Q: The target is ribonuclease H from the Parcubacteria group: MSLKSITIFTDGSSRGNPGPGGWGAVVIVGNKVTEIGGRETHTTNNRMELIGAIKALEQIQDSRNKIQVVTDSGYLVKGMTEWIHNWQKKNWKTADRKQVLNRDLWEELLALSRGKEIVWKQIGGHKGIAGNERCDAIATEFADGKKPELYAGVLENYRIRNILNVS

The starting design is a 70-residue minibinder: MTREERLIELELIKQYAKEQIQANEFLIEDVKRRSKHGSHGAHHEYRKYYNLKQKYERMLEEVEKELREL

Co-folded model of the target and the binder:
């Protein structure tokens, strides 16, 4: 049985704080590349980061492949790799009994992650990682109310030649 | 901008400030946990997250004041 590697880049953006926002993702399954993105009218940057990851994971139907999710969001990475365990144990309450914010999105991420092997990789936002830069461009255009042209096709034809470089 | 439109905007700013405060609280607790295990550099990280938390606490206070006066 052959496993395909899956690489996801995702990023979120907002205009103002809060304000219109956008999210973008580049989903790579084997030799296929799919760009996706969307807009939210009243949102925050952190919500867009979570939504981008949610929408990207929704593209993955085969749950047995190894998935790497690459993002510059410490909130997303630390939430999914560290904080989520205690949040579930404490019924989504903080140590001072306040509600964990964005619980709706965190629970959706948990559901989408079930049965998948996901590595969450945080990168620096100014490191010139092509996938992150493309996601930022997509997210920003959607936040601005534009409709960017989104690629869907084979990796061989993708304009971003170093898209698989995550370091 | 109408009063209703300003109210909506202020409530969104309040949500943002609360989200940032909470996120930095989680990051502060992460730094404290790592410090108990001998992690170097914890003081710089702690100060960064603490300063961000204070920034958004001030933003929250200003938004709440404006909401009371609206």

Where do they meet?

A: The binder's first helix lies across the target's loops around N17, P18, H42 to T44 and Q99 to N102, and against helical residues including N46, Y75, K78, E82, W83 and W87. The structures and binding effects here may be plausible, but all are computed, not measured. Each mutant edits the binder and is compared with the parent, the best design so far.

Q: Should I13->L + Q20->S + Q22->R + A23->M go into affinity maturation?

A: No; predicted binding is far worse, with no reliable pose. In the parent, Q22 hydrogen-bonds to the target's backbone at Q99 and L101, and A23 sits against target Y75. Longer side chains may not fit there, but no single edit can be blamed.

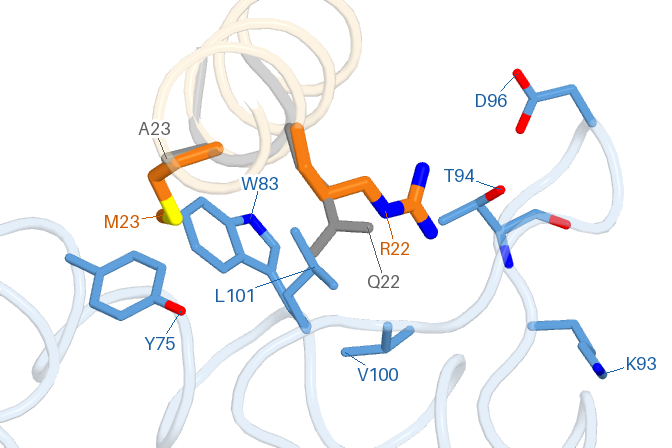
Q22->R + A23->M overlaid on the parent's pose near target Y75, V100 and L101, with old side chains gray, new ones orange and target residues blue. Each close-up shows one of several predicted models, with close polar atoms joined by dashes; only those that persist from model to model count as bonds in the text.

Q: Hypothetically, would K18->L + F26->W + L27->Y + R34->W leave this binder worse at gripping the target, or better?

A: Far worse, by prediction, leaving the placement uncertain. Binder F26 rests against target W83, W87 and T94, and binder L27 against target K78 and W83. Enlarging both neighbours together may crowd that surface.

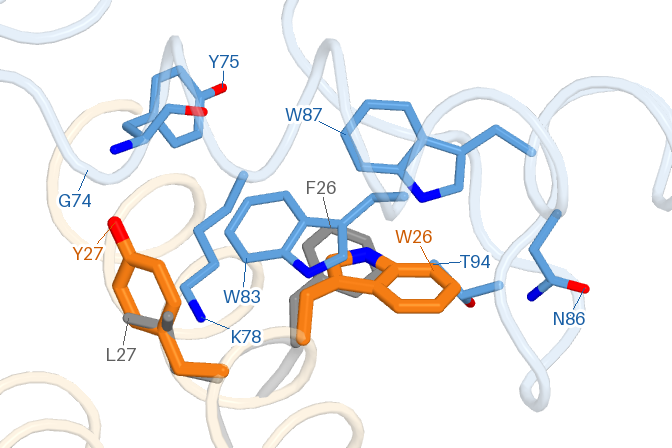
F26->W + L27->Y beside target K78, W83 and W87.

Q: Does E19->D + Q20->M + F26->W + L27->A strengthen the hold on the target?

A: No, modelled binding gets much weaker and no convincing complex forms. Binder E19 hydrogen-bonds to target T44, N46 and N102, and aspartate, a carbon shorter, may not reach them. Alanine at 27 would also give up most of leucine's packing.

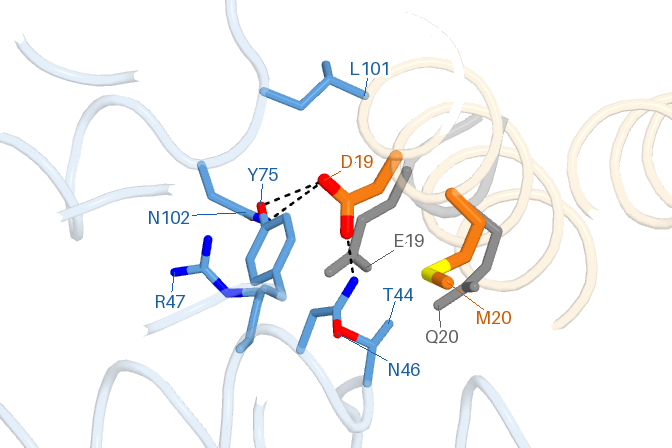
E19->D + Q20->M beside target T44, N46 and N102.

Q: How would you characterise the impact of L12->M + E19->F + R33->Y + R34->F on the bound state?

A: It is predicted to be severely destabilised, with no settled pose. Phenylalanine cannot make E19's hydrogen bonds, and tyrosine lacks the charge for R33's salt bridge with target E82. Either loss could contribute.

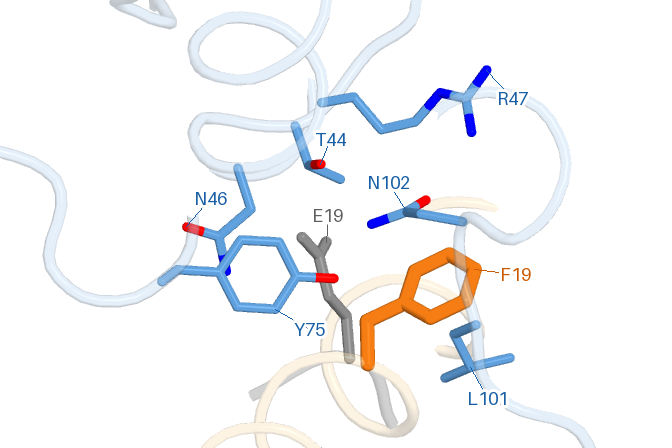
E19->F overlaid on the parent's pose near target T44, N46 and N102.

Q: Identify the impact of L12->H + K18->I + E19->Q + F26->R on binding strength.

A: Predicted strength drops sharply, and the binder's position becomes unclear. Polar residues replace L12, which lies on target P18 and H42, and F26, which lies on the target's tryptophans. Glutamine keeps E19's length without its charge, though its own effect cannot be separated.

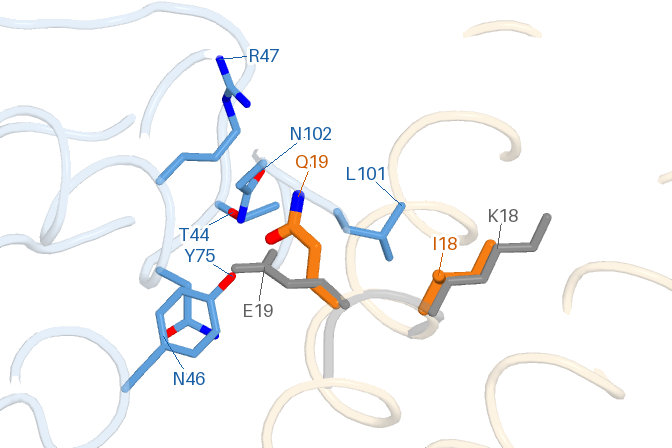
E19->Q + K18->I overlaid on the parent's pose near target T44, N46 and L101.

Q: Is R34->E predicted to improve on the parent?

A: No, they are roughly equal. Binder R34 puts a positive charge near target K78. Glutamate removes that pairing but only grazes the lysine, while binder D30 gains a hydrogen bond and packing with target W83. The repulsion apparently costs little, and the parent stays.

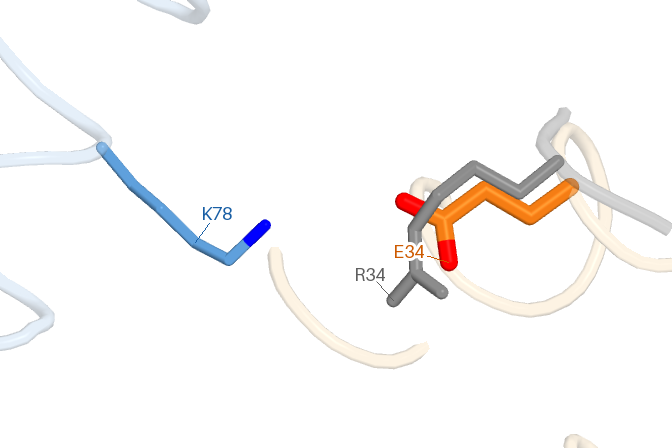
R34->E beside target K78.

Q: Should E19->L go into affinity maturation?

A: No; it is predicted to undermine binding badly, leaving no dependable pose. This edit stands alone, so the position itself matters. Leucine is similar in size but cannot hydrogen-bond to target T44, N46 or N102, suggesting that this spot needs a polar partner.

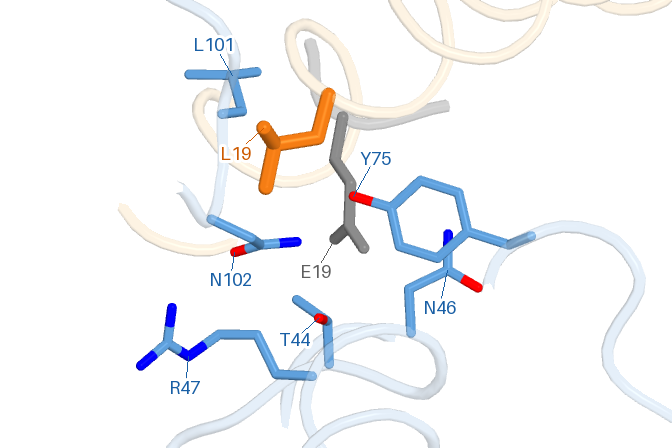
E19->L overlaid on the parent's pose near target T44, N46 and N102.

Q: With K18->L + Q22->Y + F26->I + D30->Y, would the binder be worse at holding the target, or better?

A: Much worse in the model, with no clear docking. The mutant removes the amide that holds the target's backbone, the ring against target W83 and W87, and D30's salt bridge with target K78. Their shares are unknown.

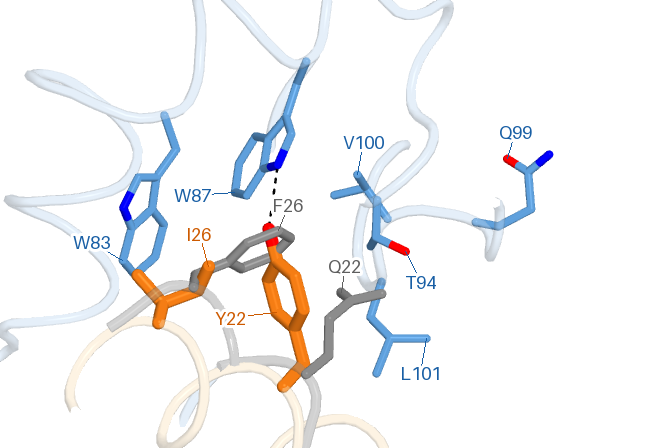
Q22->Y + F26->I beside target W83, W87, Q99 and L101.

Q: Does Q22->M + R33->K strengthen the hold?

A: No, computed binding is far weaker and the pose unresolved. Lysine keeps the positive charge facing target E82. Methionine might still lie against target V100 and L101, but cannot replace glutamine's hydrogen bonds, making it the likelier cause.

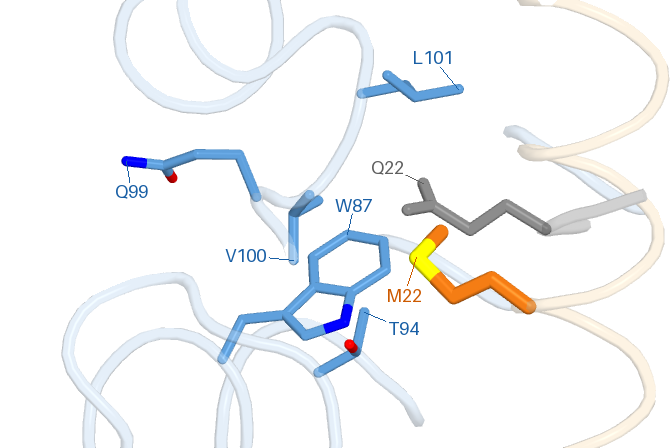
Q22->M beside target Q99, V100 and L101.

Q: How does L12->N + Y16->F + E19->L + Q22->E affect the bound state?

A: It is heavily destabilised in the prediction, without a credible pose. E19->L is damaging even alone. Besides that, glutamate at 22 cannot donate a hydrogen bond to the target's backbone, and phenylalanine lacks the hydroxyl of Y16, a residue hydrogen-bonded to target N17.

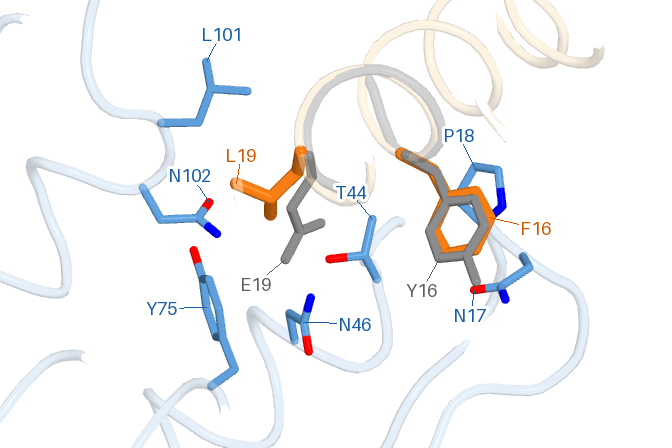
E19->L + Y16->F overlaid on the parent's pose near target N17, T44 and N46.

Q: What is the impact of K18->R + L27->F on binding strength?

A: Predicted strength increases greatly, and this becomes the parent. Binder F27 keeps leucine's contacts with target K78 and W83 and reaches G74, where the absence of a side chain plausibly leaves room for a ring. Binder R18 rests on target L101, which lysine only brushed. Both add packing, so neither gets sole credit.

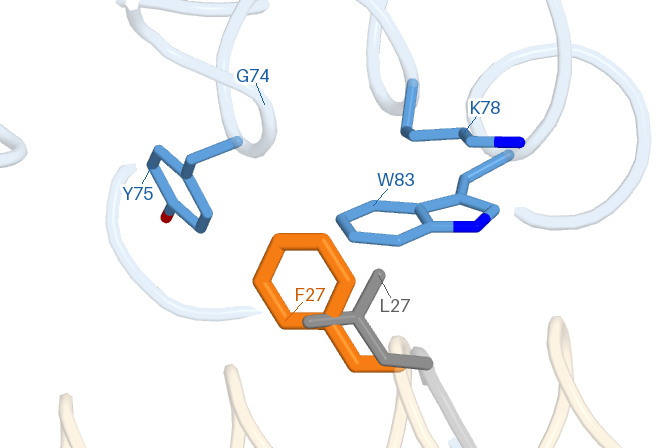
L27->F beside target G74, K78 and W83.

Q: Is F26->M + H44->A an improvement on the parent?

A: No, it is a predicted step backward. Methionine still touches target W83 and W87 but loses T94 and V100, which F26 reaches in this parent. Binder position 44 makes no lasting contact either way, so losing the broad ring is the likelier explanation.

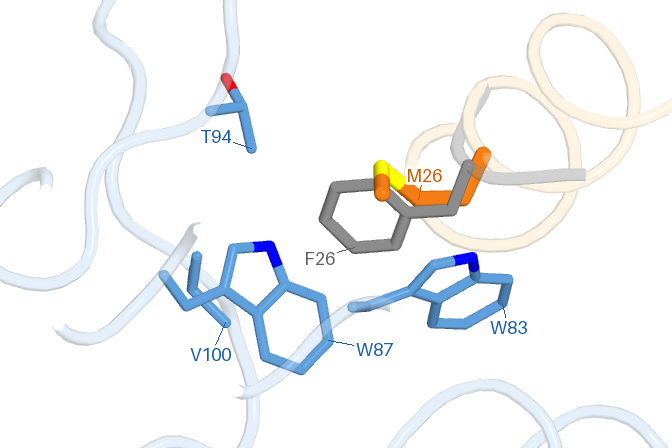
F26->M beside target W83, W87, T94 and V100.

Q: Should D30->S go into affinity maturation?

A: Yes; it is predicted to boost binding and becomes the parent. Aspartate forms a salt bridge with target K78 but sits near the like-charged E82. Serine gives up that bridge and hydrogen-bonds to target E82 and W83. A small neutral hydroxyl seems better suited to these mixed charges.

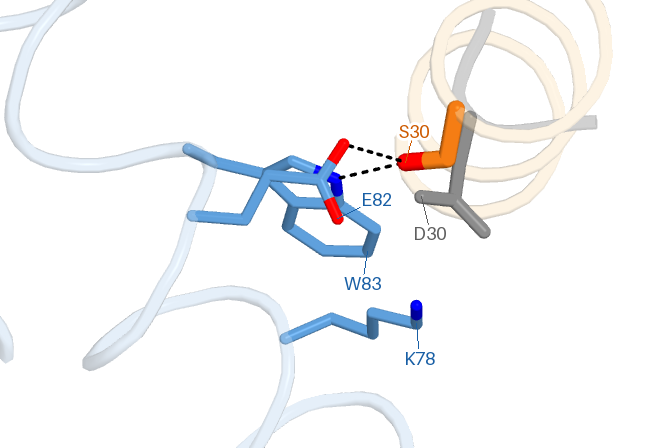
D30->S beside target K78, E82 and W83.

Q: Hypothetically, would a binder carrying Y16->D + E19->L + A23->K + F26->L do worse against the target, or better?

A: Far worse, as modelled, with no trustworthy placement. Losing E19's hydrogen bonds, here to target T44 and N102, may suffice. Lysine also brings bulk and charge against target Y75, and leucine at 26 offers the target's tryptophans less surface.

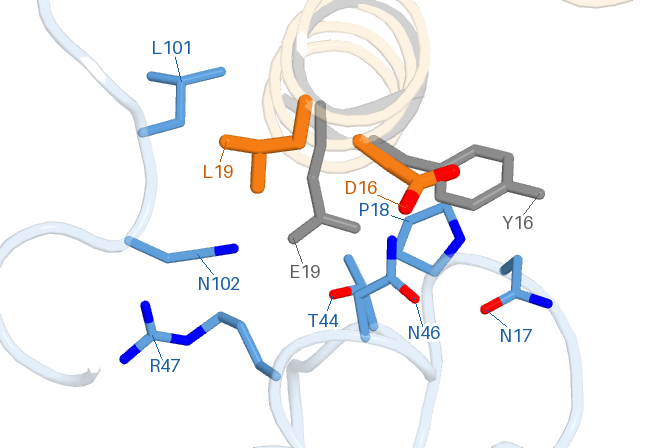
E19->L + Y16->D overlaid on the parent's pose near target N17, T44 and N102.

Q: Does L12->V + E19->F strengthen the hold?

A: No, predicted binding is much weaker, and no firm pose emerges. Valine shortens the side chain lying on target P18 and H42, while position 19 again presents a nonpolar group to polar target residues.

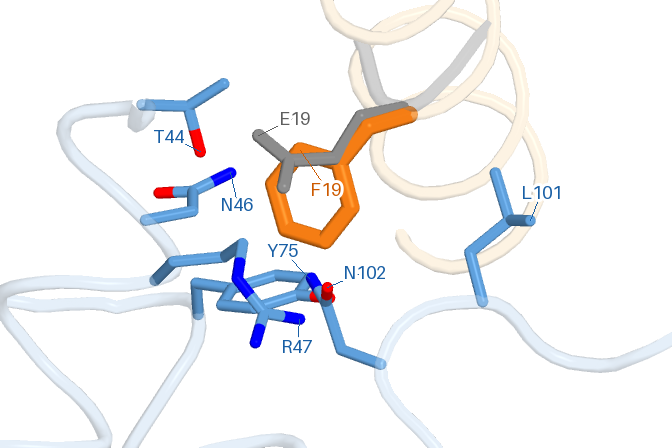
E19->F overlaid on the parent's pose near target T44, N46 and N102.

Q: How would you characterise the effect of Y16->N + H44->A on the bound state?

A: Its predicted stability is about the same, so the parent stays. Asparagine keeps tyrosine's packing on target N17 and T44 but loses P18, and binder E19 loses its hydrogen bond to target N102. Binder position 44 remains out of steady contact. The ring at 16 appears dispensable.

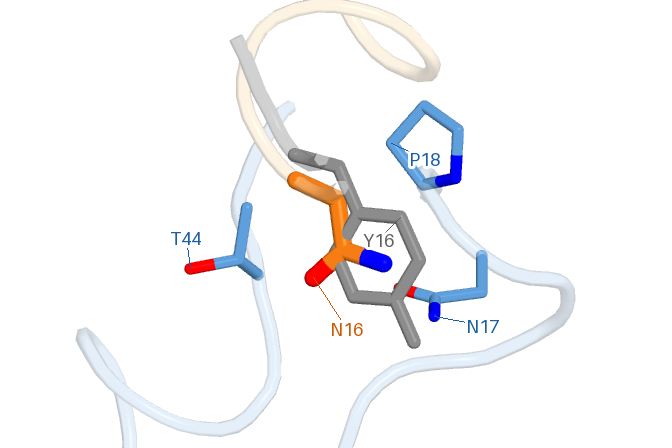
Y16->N beside target N17, P18 and T44.

Q: Identify the impact of E9->R + Y16->N + S39->K + A42->L on binding strength.

A: It is predicted to increase, and all four edits enter the parent. Here binder N16 hydrogen-bonds to the backbone of target N17 and keeps tyrosine's packing on N17, P18 and T44. The other three positions make no steady target contact before or after. Since Y16->N brings no gain alongside H44->A, the contacts do not fully explain this result.

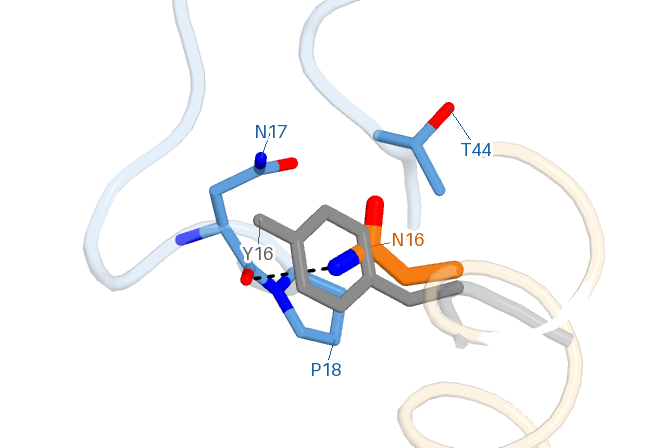
Y16->N beside target N17, P18 and T44.

Q: Is L12->K + S30->T an improvement on the parent?

A: No, it is a large predicted step backward, with the pose in doubt. Lysine puts a charge where leucine covers target P18 and H42. Threonine keeps a hydroxyl, but its extra methyl could disturb the hydrogen bonds to target E82 and W83. Either may be responsible.

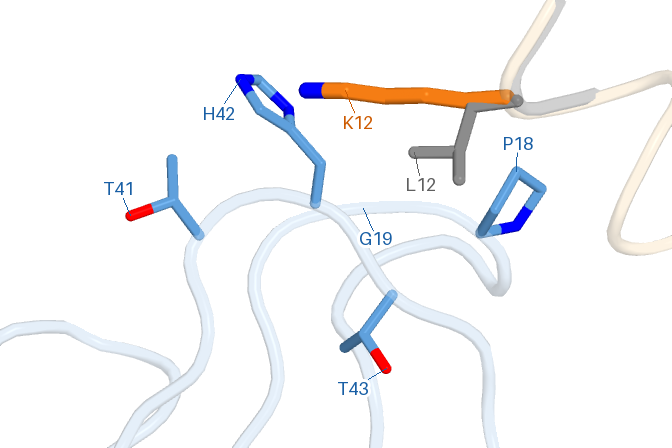
L12->K overlaid on the parent's pose near target P18 and H42.

Q: Should R33->K go into affinity maturation?

A: Optional; predicted binding is about unchanged, and the parent stays. Arginine's salt bridge with target E82 disappears, and lysine makes no steady contact. That bridge seems expendable, which further implicates Q22->M in the earlier pair, although the parent differs.

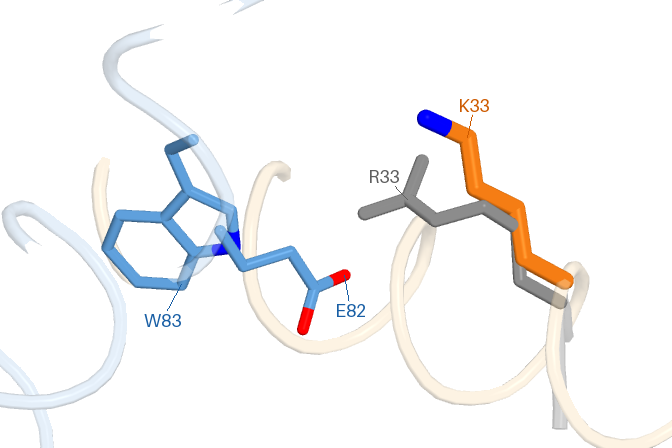
R33->K beside target E82 and W83.

Q: Which design is best overall?

A: It carries E9->R + Y16->N + K18->R + L27->F + D30->S + S39->K + A42->L, with a confidently modelled interface and far better predicted binding than the start: MTREERLIRLELIKQNAREQIQANEFFIESVKRRSKHGKHGLHHEYRKYYNLKQKYERMLEEVEKELREL

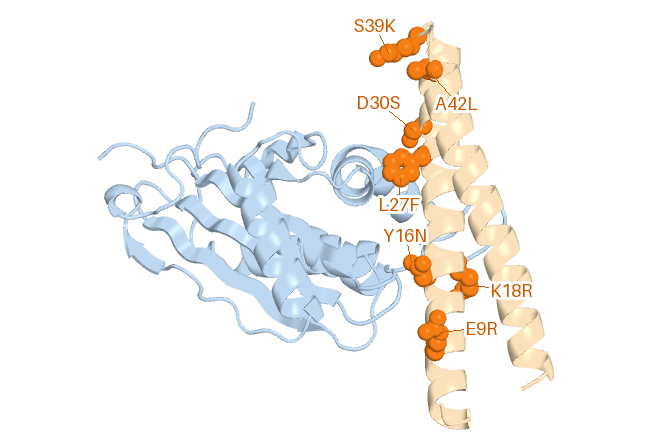
The final complex, with the target pale blue, the binder pale orange and side chains that differ from the start as orange spheres.

Q: What does this target want from a binder?

A: The predictions favor one helix pairing polar anchors with nonpolar packing. On the binder, they favor glutamate at 19, hydrogen-bonded to target T44, and glutamine at 22, holding the target's backbone at Q99 and L101. Every mutant altering either fares far worse, though only E19->L is isolated.

They favor phenylalanine at binder 26 against target W83, W87 and T94, and at 27 against G74, Y75, K78 and W83, the latter gained together with arginine at 18. Serine suits binder 30, beside target E82 and W83. Leucine at 12 on target P18 and H42, and alanine at 23 on target Y75, look worth keeping, though neither is changed alone. Binder 16 accepts tyrosine or asparagine, and 33 and 34 tolerate the single swaps tried.

They argue against nonpolar replacements at 19 or 22, giving up the ring at 26, and an acid at 30 beside the target's own E82.